The starting design is a nanobody that, as modelled, rests all three of its binding loops (the CDRs) on a DUF4258 domain-containing protein from Clostridia. Every structure and outcome here is a prediction, made by evaluating computer-built interfaces, and nothing has been measured.

Target: MNREAVEKINAALSNPIQYTEKAARDMKKAHFDEEMLKKILTSPRKVEESGENTYILHGDKTAKVKVEITQDTSLIVHWFEYNKVAFVF

Starting nanobody: EVQLVESGGGLVQPGGSLRLSCTASGMDVEFAALGWYRQAPGNQRELAATINFFGTANYADSVKGRFTISRDKNTVYLQMNSLKPEDTAVYYCHLRQFEIFSGRPDYWGQGTQVTVSS

The predicted pose of the binder on its target:
């Protein structure tokens, strides 16, 4: 199950990653680049289903990201949180 | 109002080069995805290249190794080298911004013609 989600995410990585303005802005503030994001996407510590083709992936420490996989296999980052989970959505 | 203004198209011989430019105005585009799509007569519009706000580029297989996308502030560029007749198309600048709770608007330029012919 978690393995299937990671496989879908890896397939989507052959296409450009798209970002909401909120996700992009929060990643920039945290100095969190796309290579760091891909490590979470390909080797997450934990994967939660958050809806249809929508997942919350947990990385090392307290980083986590919510992503959606579209019908055309594009990955959209909805939001990104780092170290202040209770206060940042 | 968002406007995308393209330039740099034209007629070139096979093996030649062209550089396309597109300048965005009317919104903050720092976090937007920018790109170039192309449409040959009788075909659907297809992706040629995109670049995200981190500067990470992605290319269609048909242009990989020959085209280079880059961005600087509100401007996106497409350097097209080793042009082939099959690259003949109208090239459209594209901007995409995604909001969590709203639609996913696309913005398009008017297109610039690239013709590769001997």
């Amino acid at each position: 199950m978690n393995r299937e989600a990671v496989e879908k995410i890896n397939a989507a990585l052959s296409n450009p990653i798209q970002y909401t303005e909120k996700a992009a802005r929060d990643m920039k503030k945290a100095h969190f680049d796309e290579e760091m994001l891909k490590k979470i996407l390909t080797s997450p510590r934990k994967v939660e289903e958050s809806g249809e083709n929508t997942y919350i992936l947990h990385g090392d420490k307290t980083a986590k990201v919510k992503v959606e996989i579209t019908q055309d296999t594009s990955l959209i980052v909805h939001w990104f949180e780092y170290n202040k989970v209770a206060f940042v959505f | 109002e968002v406007q995308l203004v393209e330039s740099g198209g034209g007629l070139v011989q096979p093996g030649g080069s062209l550089r396309l430019s597109c300048t965005a105005s009317g919104m903050d585009v720092e976090f937007a995805a920018l790109g170039w799509y192309r449409q040959a007569p009788g075909n659907q519009r297809e992706l040629a290249a995109t670049i995200n706000f981190f500067g990470t580029a992605n290319y269609a297989d048909s242009v990989k190794g020959r085209f280079t996308i880059s961005r600087d502030k509100n401007t996106v560029y497409l350097q097209m080298n080793s042009l082939k007749p099959e690259d003949t198309a109208v090239y459209y600048c594209h901007l995409r911004q995604f909001e969590i709770f709203s639609g996913r608007p696309d913005y398009w330029g008017q297109g610039t013609q690239v013709t590769v012919s001997s």

Residues are numbered sequentially along each chain, not by an antibody scheme. In CDR1, Phe31 lies against the target helix bearing Glu21, Ala24, Arg25 and Lys28, while Glu30 forms a salt bridge with Lys28. CDR2 covers the target's Pro16, Tyr19 and Met27 and hydrogen bonds to its Glu34. CDR3 runs past the target's Thr20 to the strand residues Glu68, Ile76 and His78.

Each mutant is built from, and compared with, the best design so far, called the template. Mutations always refer to the nanobody.

## Positions 56 and 99

What does T56Y+E99K do? The modelled interaction gets weaker, and the template stays. Thr56 in CDR2 hydrogen bonds to the target's Glu34, while Glu99 in CDR3 sits near the like-charged target Glu21. Lysine should relieve that repulsion, but tyrosine may be too bulky for threonine's place. The mutant has no reliable binding pose, so neither idea can be checked.

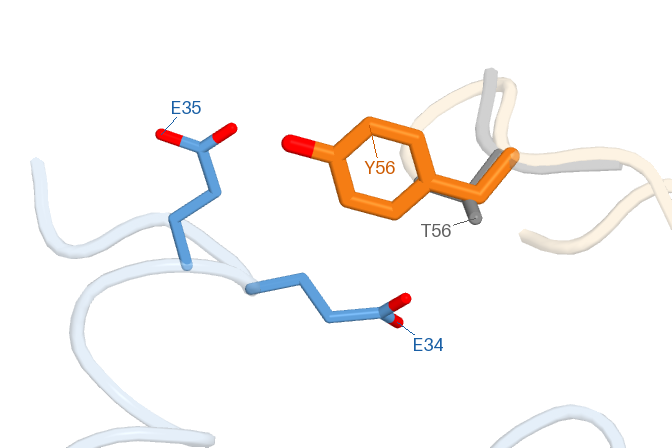
T56Y near target Glu34 and Glu35, with the old side chain in gray, the new one in orange and target residues in blue. Each close-up shows one of several predicted models, with close polar atoms joined by dashes; the description keeps to bonds found in a majority of the models.

## Positions 30, 31 and 54

How does E30K+F31P+F54K fare? It scores below the template, without a dependable pose. Lysine at 30 replaces the acidic partner of target Lys28 with a like charge. The other mutations remove the ring lying on the target helix and the CDR2 ring touching target Tyr19, Met27, Asp33 and Glu34. Any of these could be responsible.

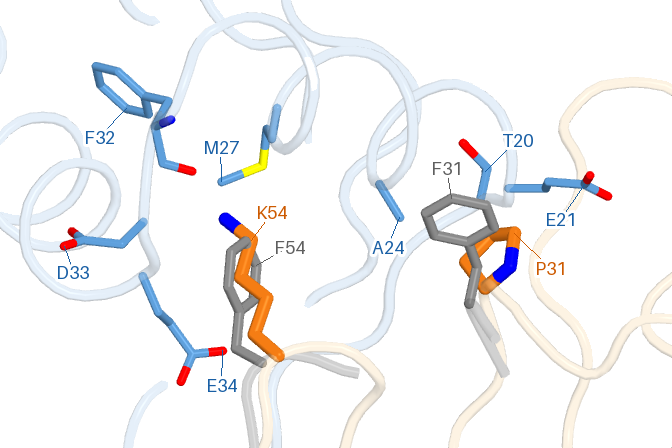
F54K and F31P laid onto the template's pose, near target Glu21, Ala24, Met27 and Glu34.

## Position 54

And F54N on its own? This is predicted to be damaging, and the model cannot place the mutant with confidence. Phe54 covers the target's Tyr19 and Met27, a largely hydrophobic surface that a short polar amide would probably shield poorly.

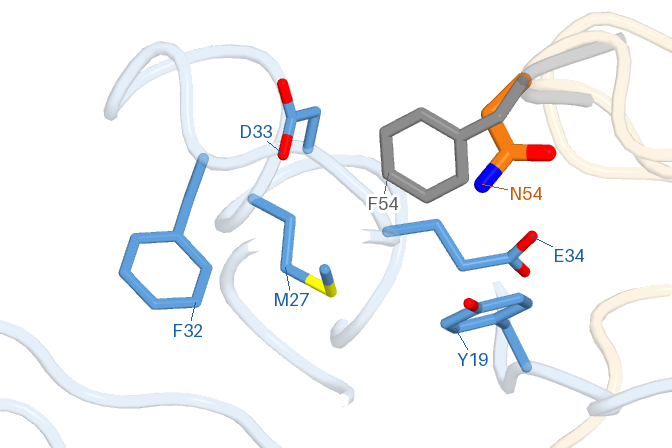
F54N laid onto the template's pose, beside target Tyr19, Met27 and Glu34.

## Position 98

What happens with F98Q? By the model, the mutant is less likely to bind, and its pose is uncertain. In CDR3, Phe98 touches the target's Tyr19, Thr20 and Ile76 and makes a backbone hydrogen bond with Glu21. Glutamine keeps the same backbone atoms, so the missing ring is the likelier cause.

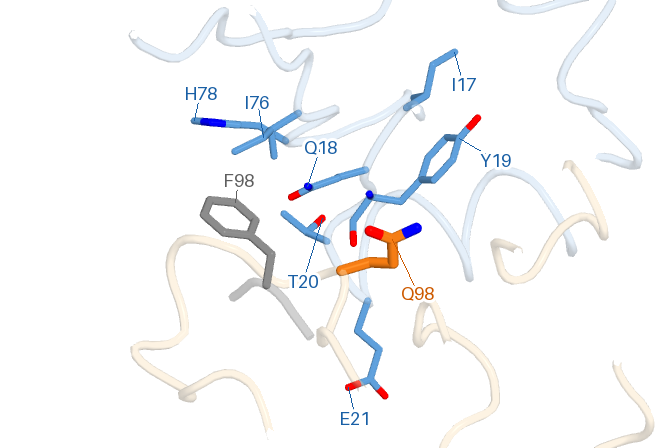
F98Q laid onto the template's pose, among target Tyr19, Thr20, Glu21 and Ile76.

## Positions 58 and 98

Where does N58L+F98Y lead? The modelled interaction gets stronger, and this mutant becomes the template. Leu58 in CDR2 touches the target's Pro16 as asparagine did, with a greasier side chain that may suit proline better. Tyr98 keeps a ring on target Thr20 and Ile76, trading the Tyr19 contact and the Glu21 backbone bond for contact with Gln18. The nanobody's Arg104 now also reaches Ile76. The gain cannot be assigned to either mutation alone.

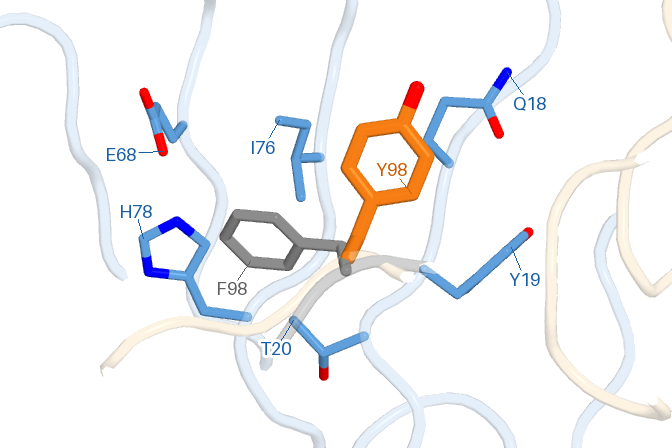
F98Y near target Gln18, Thr20 and Ile76.

## Positions 52, 100 and 104

What comes of N52D+I100H+R104L? It scores far below the template and has no trustworthy pose. Asn52 in CDR2 hydrogen bonds to the target's Ile17 backbone and Glu34, where aspartate would bring acid against acid. In CDR3, Leu104 cannot keep arginine's salt bridge with target Glu68, and histidine replaces an isoleucine resting on target Thr20 and His78. The costs cannot be separated.

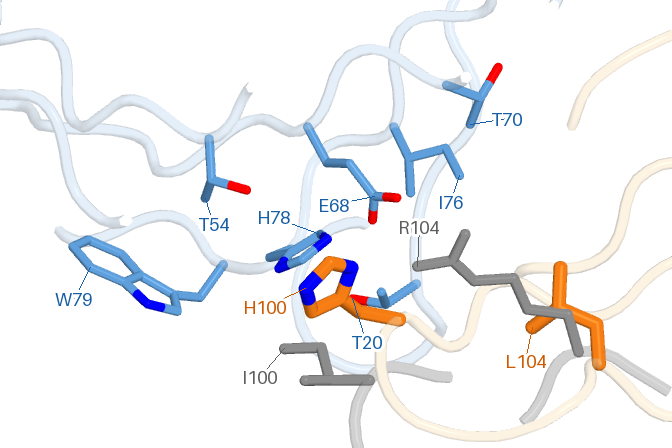
I100H and R104L laid onto the template's pose, near target Thr20, Glu68, Ile76 and His78.

## Positions 56, 97 and 100

How about T56S+Q97R+I100E? The combination is predicted to be advantageous, and all three mutations carry forward. Glu100 gives up isoleucine's contact with target Thr20, stays against His78 and adds a salt bridge with Lys66. Ser56 keeps the hydrogen bond to target Glu34 but leaves Pro16. Gln97 only grazed target Glu21, and Arg97 finds no consistent partner in this model. The new salt bridge is a plausible source of the gain, though it is not tested alone.

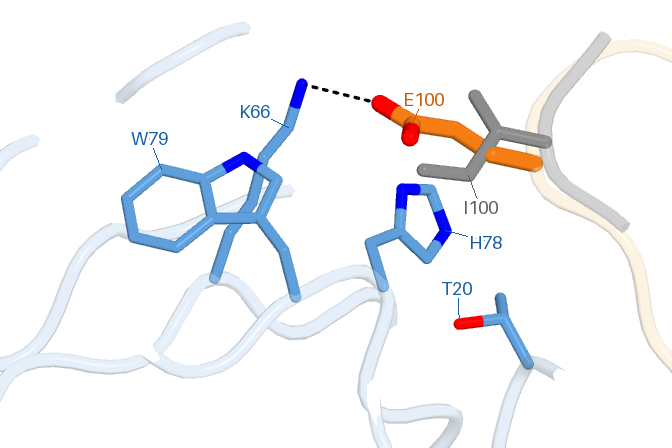
I100E beside target Thr20, Lys66 and His78.

## Positions 98 and 100

What is the effect of Y98H+E100D? The modelled interaction gets much weaker. His98 keeps tyrosine's contacts with target Gln18 and Ile76 and adds others, including hydrogen bonds to Gln18 and the Glu21 backbone. Asp100, however, loses target Lys66 and His78, perhaps because it is one carbon shorter, and Arg104 leaves target Glu68 and Ile76. The added contacts apparently do not make up for losing both salt bridges to the strands.

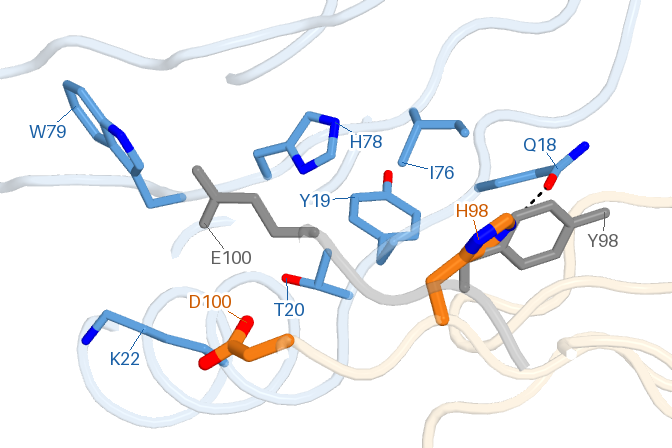
Y98H and E100D near target Gln18, Thr20, Ile76 and His78.

## Positions 52, 98 and 104

How does the model judge N52S+Y98E+R104K? It finds this mutant far less likely to bind and settles on no clear pose. Serine may be too short to span the target's Ile17 and Glu34 as Asn52 does. Glutamate puts a charge where a ring met target Ile76. Lysine keeps the positive charge for target Glu68, but lacks arginine's broad hydrogen-bonding tip.

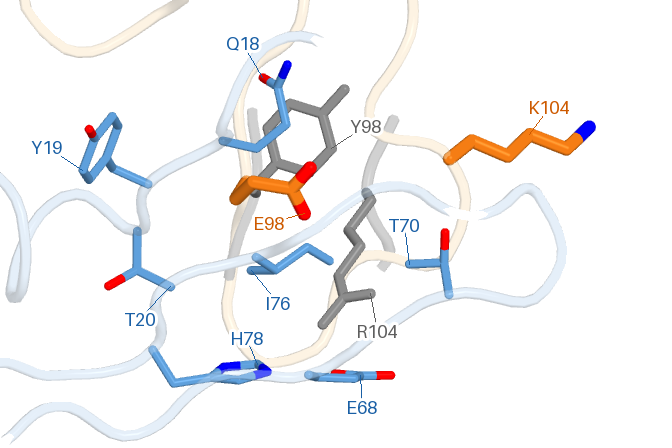
Y98E and R104K near target Gln18, Glu68 and Ile76.

## Position 29

What does V29A change? It scores above the template and takes its place. Neither valine nor alanine at this CDR1 position makes lasting contact with the target, so the contacts do not explain the gain. An effect on the loop's shape is one possibility.

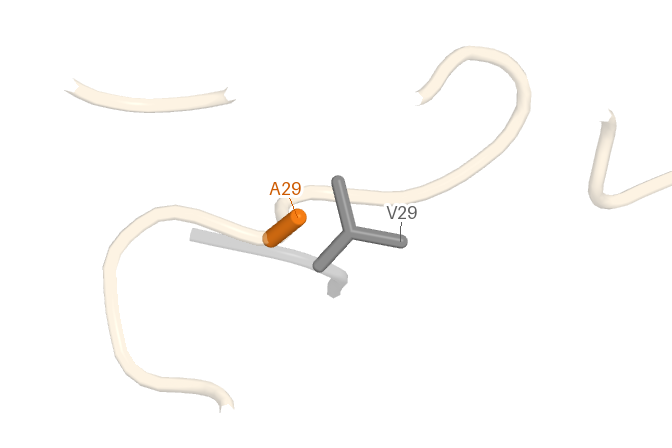
V29A, with no target residue close enough to be drawn.

## Positions 31 and 56

What follows from F31N+S56G? The pair is predicted to be damaging. Asn31 hydrogen bonds to the target's Tyr19 backbone and touches Thr20 and Glu21, but gives up phenylalanine's cover of Ala24 and Arg25. Gly56 loses the hydrogen bond to target Glu34. Although the nanobody's Asn52 and Glu99 gain contacts, these seem a poor exchange for the ring and the hydroxyl.

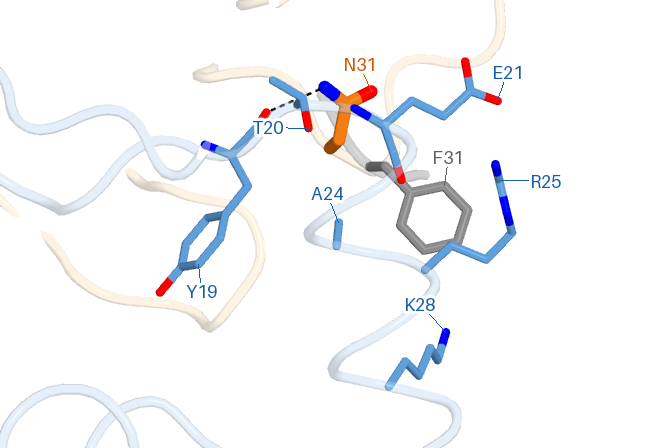
F31N beside target Tyr19, Glu21, Ala24 and Arg25.

## Positions 53 and 99

How does F53V+E99S compare? By the model it is more likely to bind, and it becomes the template. In CDR2, Val53 keeps phenylalanine's contact with target Ala24 and swaps Lys28 for Tyr19, while Phe31 and Phe54 pick up Lys28. Ser99 hardly touches the target, but removes the negative charge near its Glu21. A salt bridge that Arg97 makes with Glu21 in the outgoing template disappears. Better packing, less repulsion or both could explain the gain.

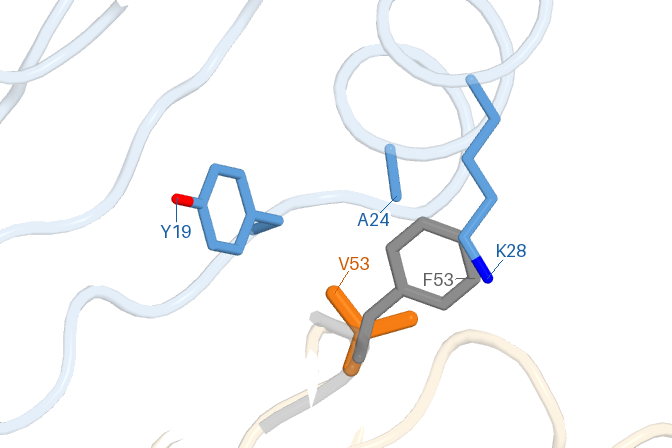
F53V near target Tyr19, Ala24 and Lys28.

## Position 52

What does N52Y do by itself? It makes the modelled interaction much weaker. Tyrosine lies against the target's Pro16 and Gln18, but loses asparagine's hydrogen bonds to the Ile17 backbone and Glu34. Its neighbors suffer too: Val53 leaves target Tyr19, Ser56 leaves Glu34 and Leu58 leaves Pro16. Despite new contacts at Tyr98, the ring seems to unseat CDR2 from a site suited to a compact amide.

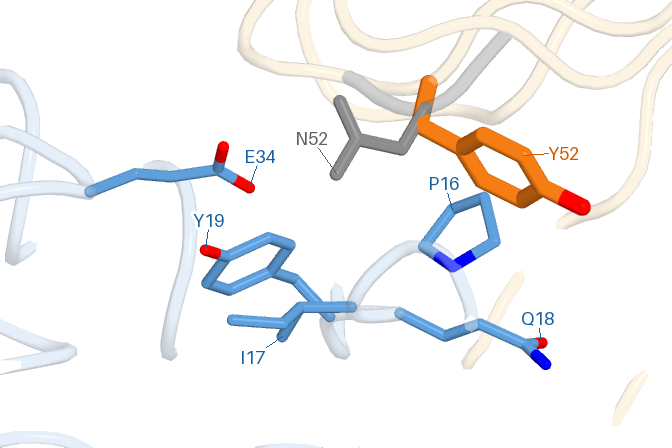
N52Y among target Pro16, Ile17, Gln18 and Glu34.

## Positions 98 and 104

What is the result of Y98D+R104Q? The mutant scores far below the template. Neither new residue holds on to the target, so the packing on its Gln18 and Ile76 and the salt bridge with Glu68 all go. Glu100 also loses target Lys66 and His78. CDR3 appears to shift, with Phe101 moving onto target Thr20 and His78 and Arg97 pairing with Glu21, without restoring the predicted binding.

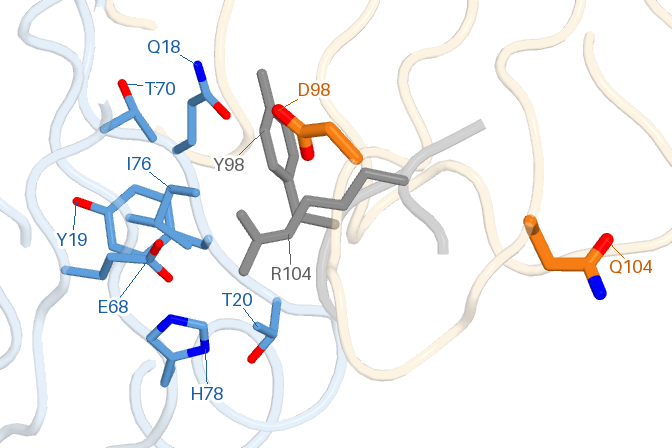
Y98D and R104Q near target Gln18, Glu68 and Ile76.

## Positions 52 and 54

How does N52F+F54Y turn out? It is predicted to be severely damaging. Like tyrosine before it, Phe52 touches the target's Pro16 and Gln18 and forfeits both hydrogen bonds, while Ser56 and Leu58 again lose their partners. Tyr54 stays on target Tyr19 and Met27 but leaves Lys28 and Glu34, and the Glu100 salt bridge breaks. The resemblance to N52Y points to position 52, though F54Y may contribute.

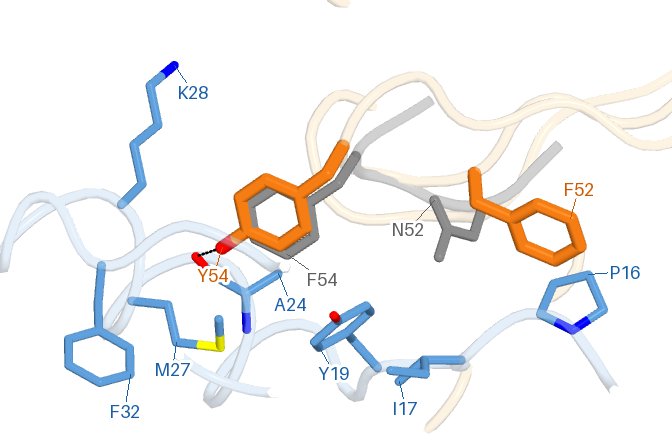
F54Y and N52F near target Pro16, Ile17, Tyr19 and Met27.

## Position 56

What about S56A? It is predicted to be tolerated, scoring about level with the template, which keeps its serine. Alanine loses the hydrogen bond to the target's Glu34 and only brushes that residue and Pro16. The bond therefore seems to add little, which suggests that the cost of F31N+S56G came from losing Phe31 or from glycine's flexibility.

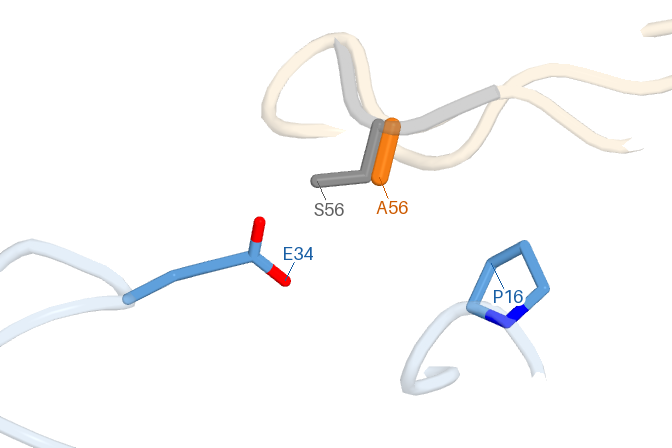
S56A near target Pro16 and Glu34.

## Positions 58 and 100

What does L58I+E100F bring? The modelled interaction gets weaker, so the template is kept. Ile58 still touches the target's Pro16, although Asn52 no longer does. Phe100 stays against target His78 but cannot form glutamate's salt bridge with Lys66. That lost charge pair is the most obvious explanation, though isoleucine's different branching may also matter.

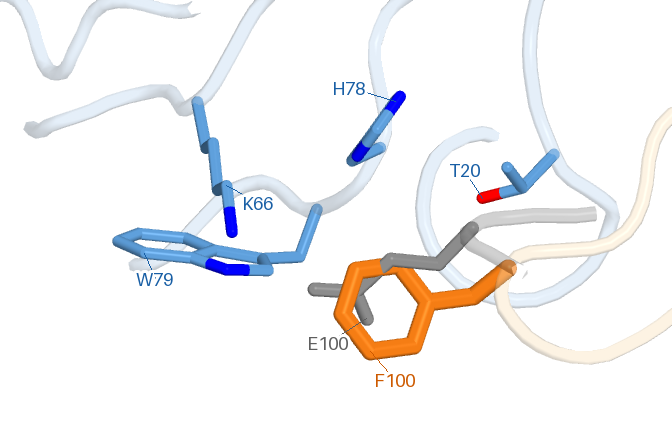
E100F beside target Thr20, Lys66 and His78.

## What this target wants

The best design overall carries V29A+F53V+T56S+N58L+Q97R+F98Y+E99S+I100E. It scores far above the starting nanobody, and the model is confident of its interface.

Final nanobody: EVQLVESGGGLVQPGGSLRLSCTASGMDAEFAALGWYRQAPGNQRELAATINVFGSALYADSVKGRFTISRDKNTVYLQMNSLKPEDTAVYYCHLRRYSEFSGRPDYWGQGTQVTVSS

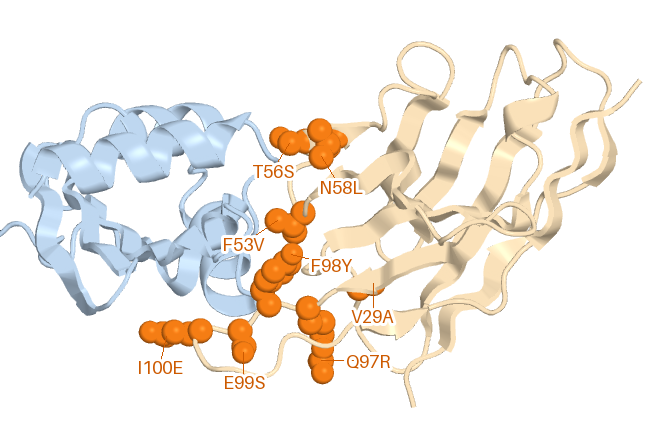
The final complex, with the target in pale blue, the nanobody in pale orange and side chains that differ from the start as orange spheres.

The predictions favor aromatic rings at three nanobody positions: Phe31 on the target helix, Phe54 over target Tyr19 and Met27, and Tyr98 against target Gln18 and Ile76. In CDR2 they favor asparagine at 52, bonded to the target's Ile17 backbone and Glu34. Around it sit valine at 53, a small serine or alanine at 56, and leucine at 58 on target Pro16.

The favored charges complement the target's: Glu30 meets Lys28, Glu100 meets Lys66 and Arg104 meets Glu68. The best design also has a neutral residue at 99, near the acidic target Glu21. Support for these choices comes from combined mutations, so their individual worth is less certain. Alanine at 29 helps in the model for reasons the contacts do not reveal.

The predictions argue most directly against a bulky ring at 52 and against replacing the rings at 54 or 98 with polar amides. Mutants that put an acid at 98, or swap out Glu100 or Arg104, also score lower, even when new contacts appear elsewhere.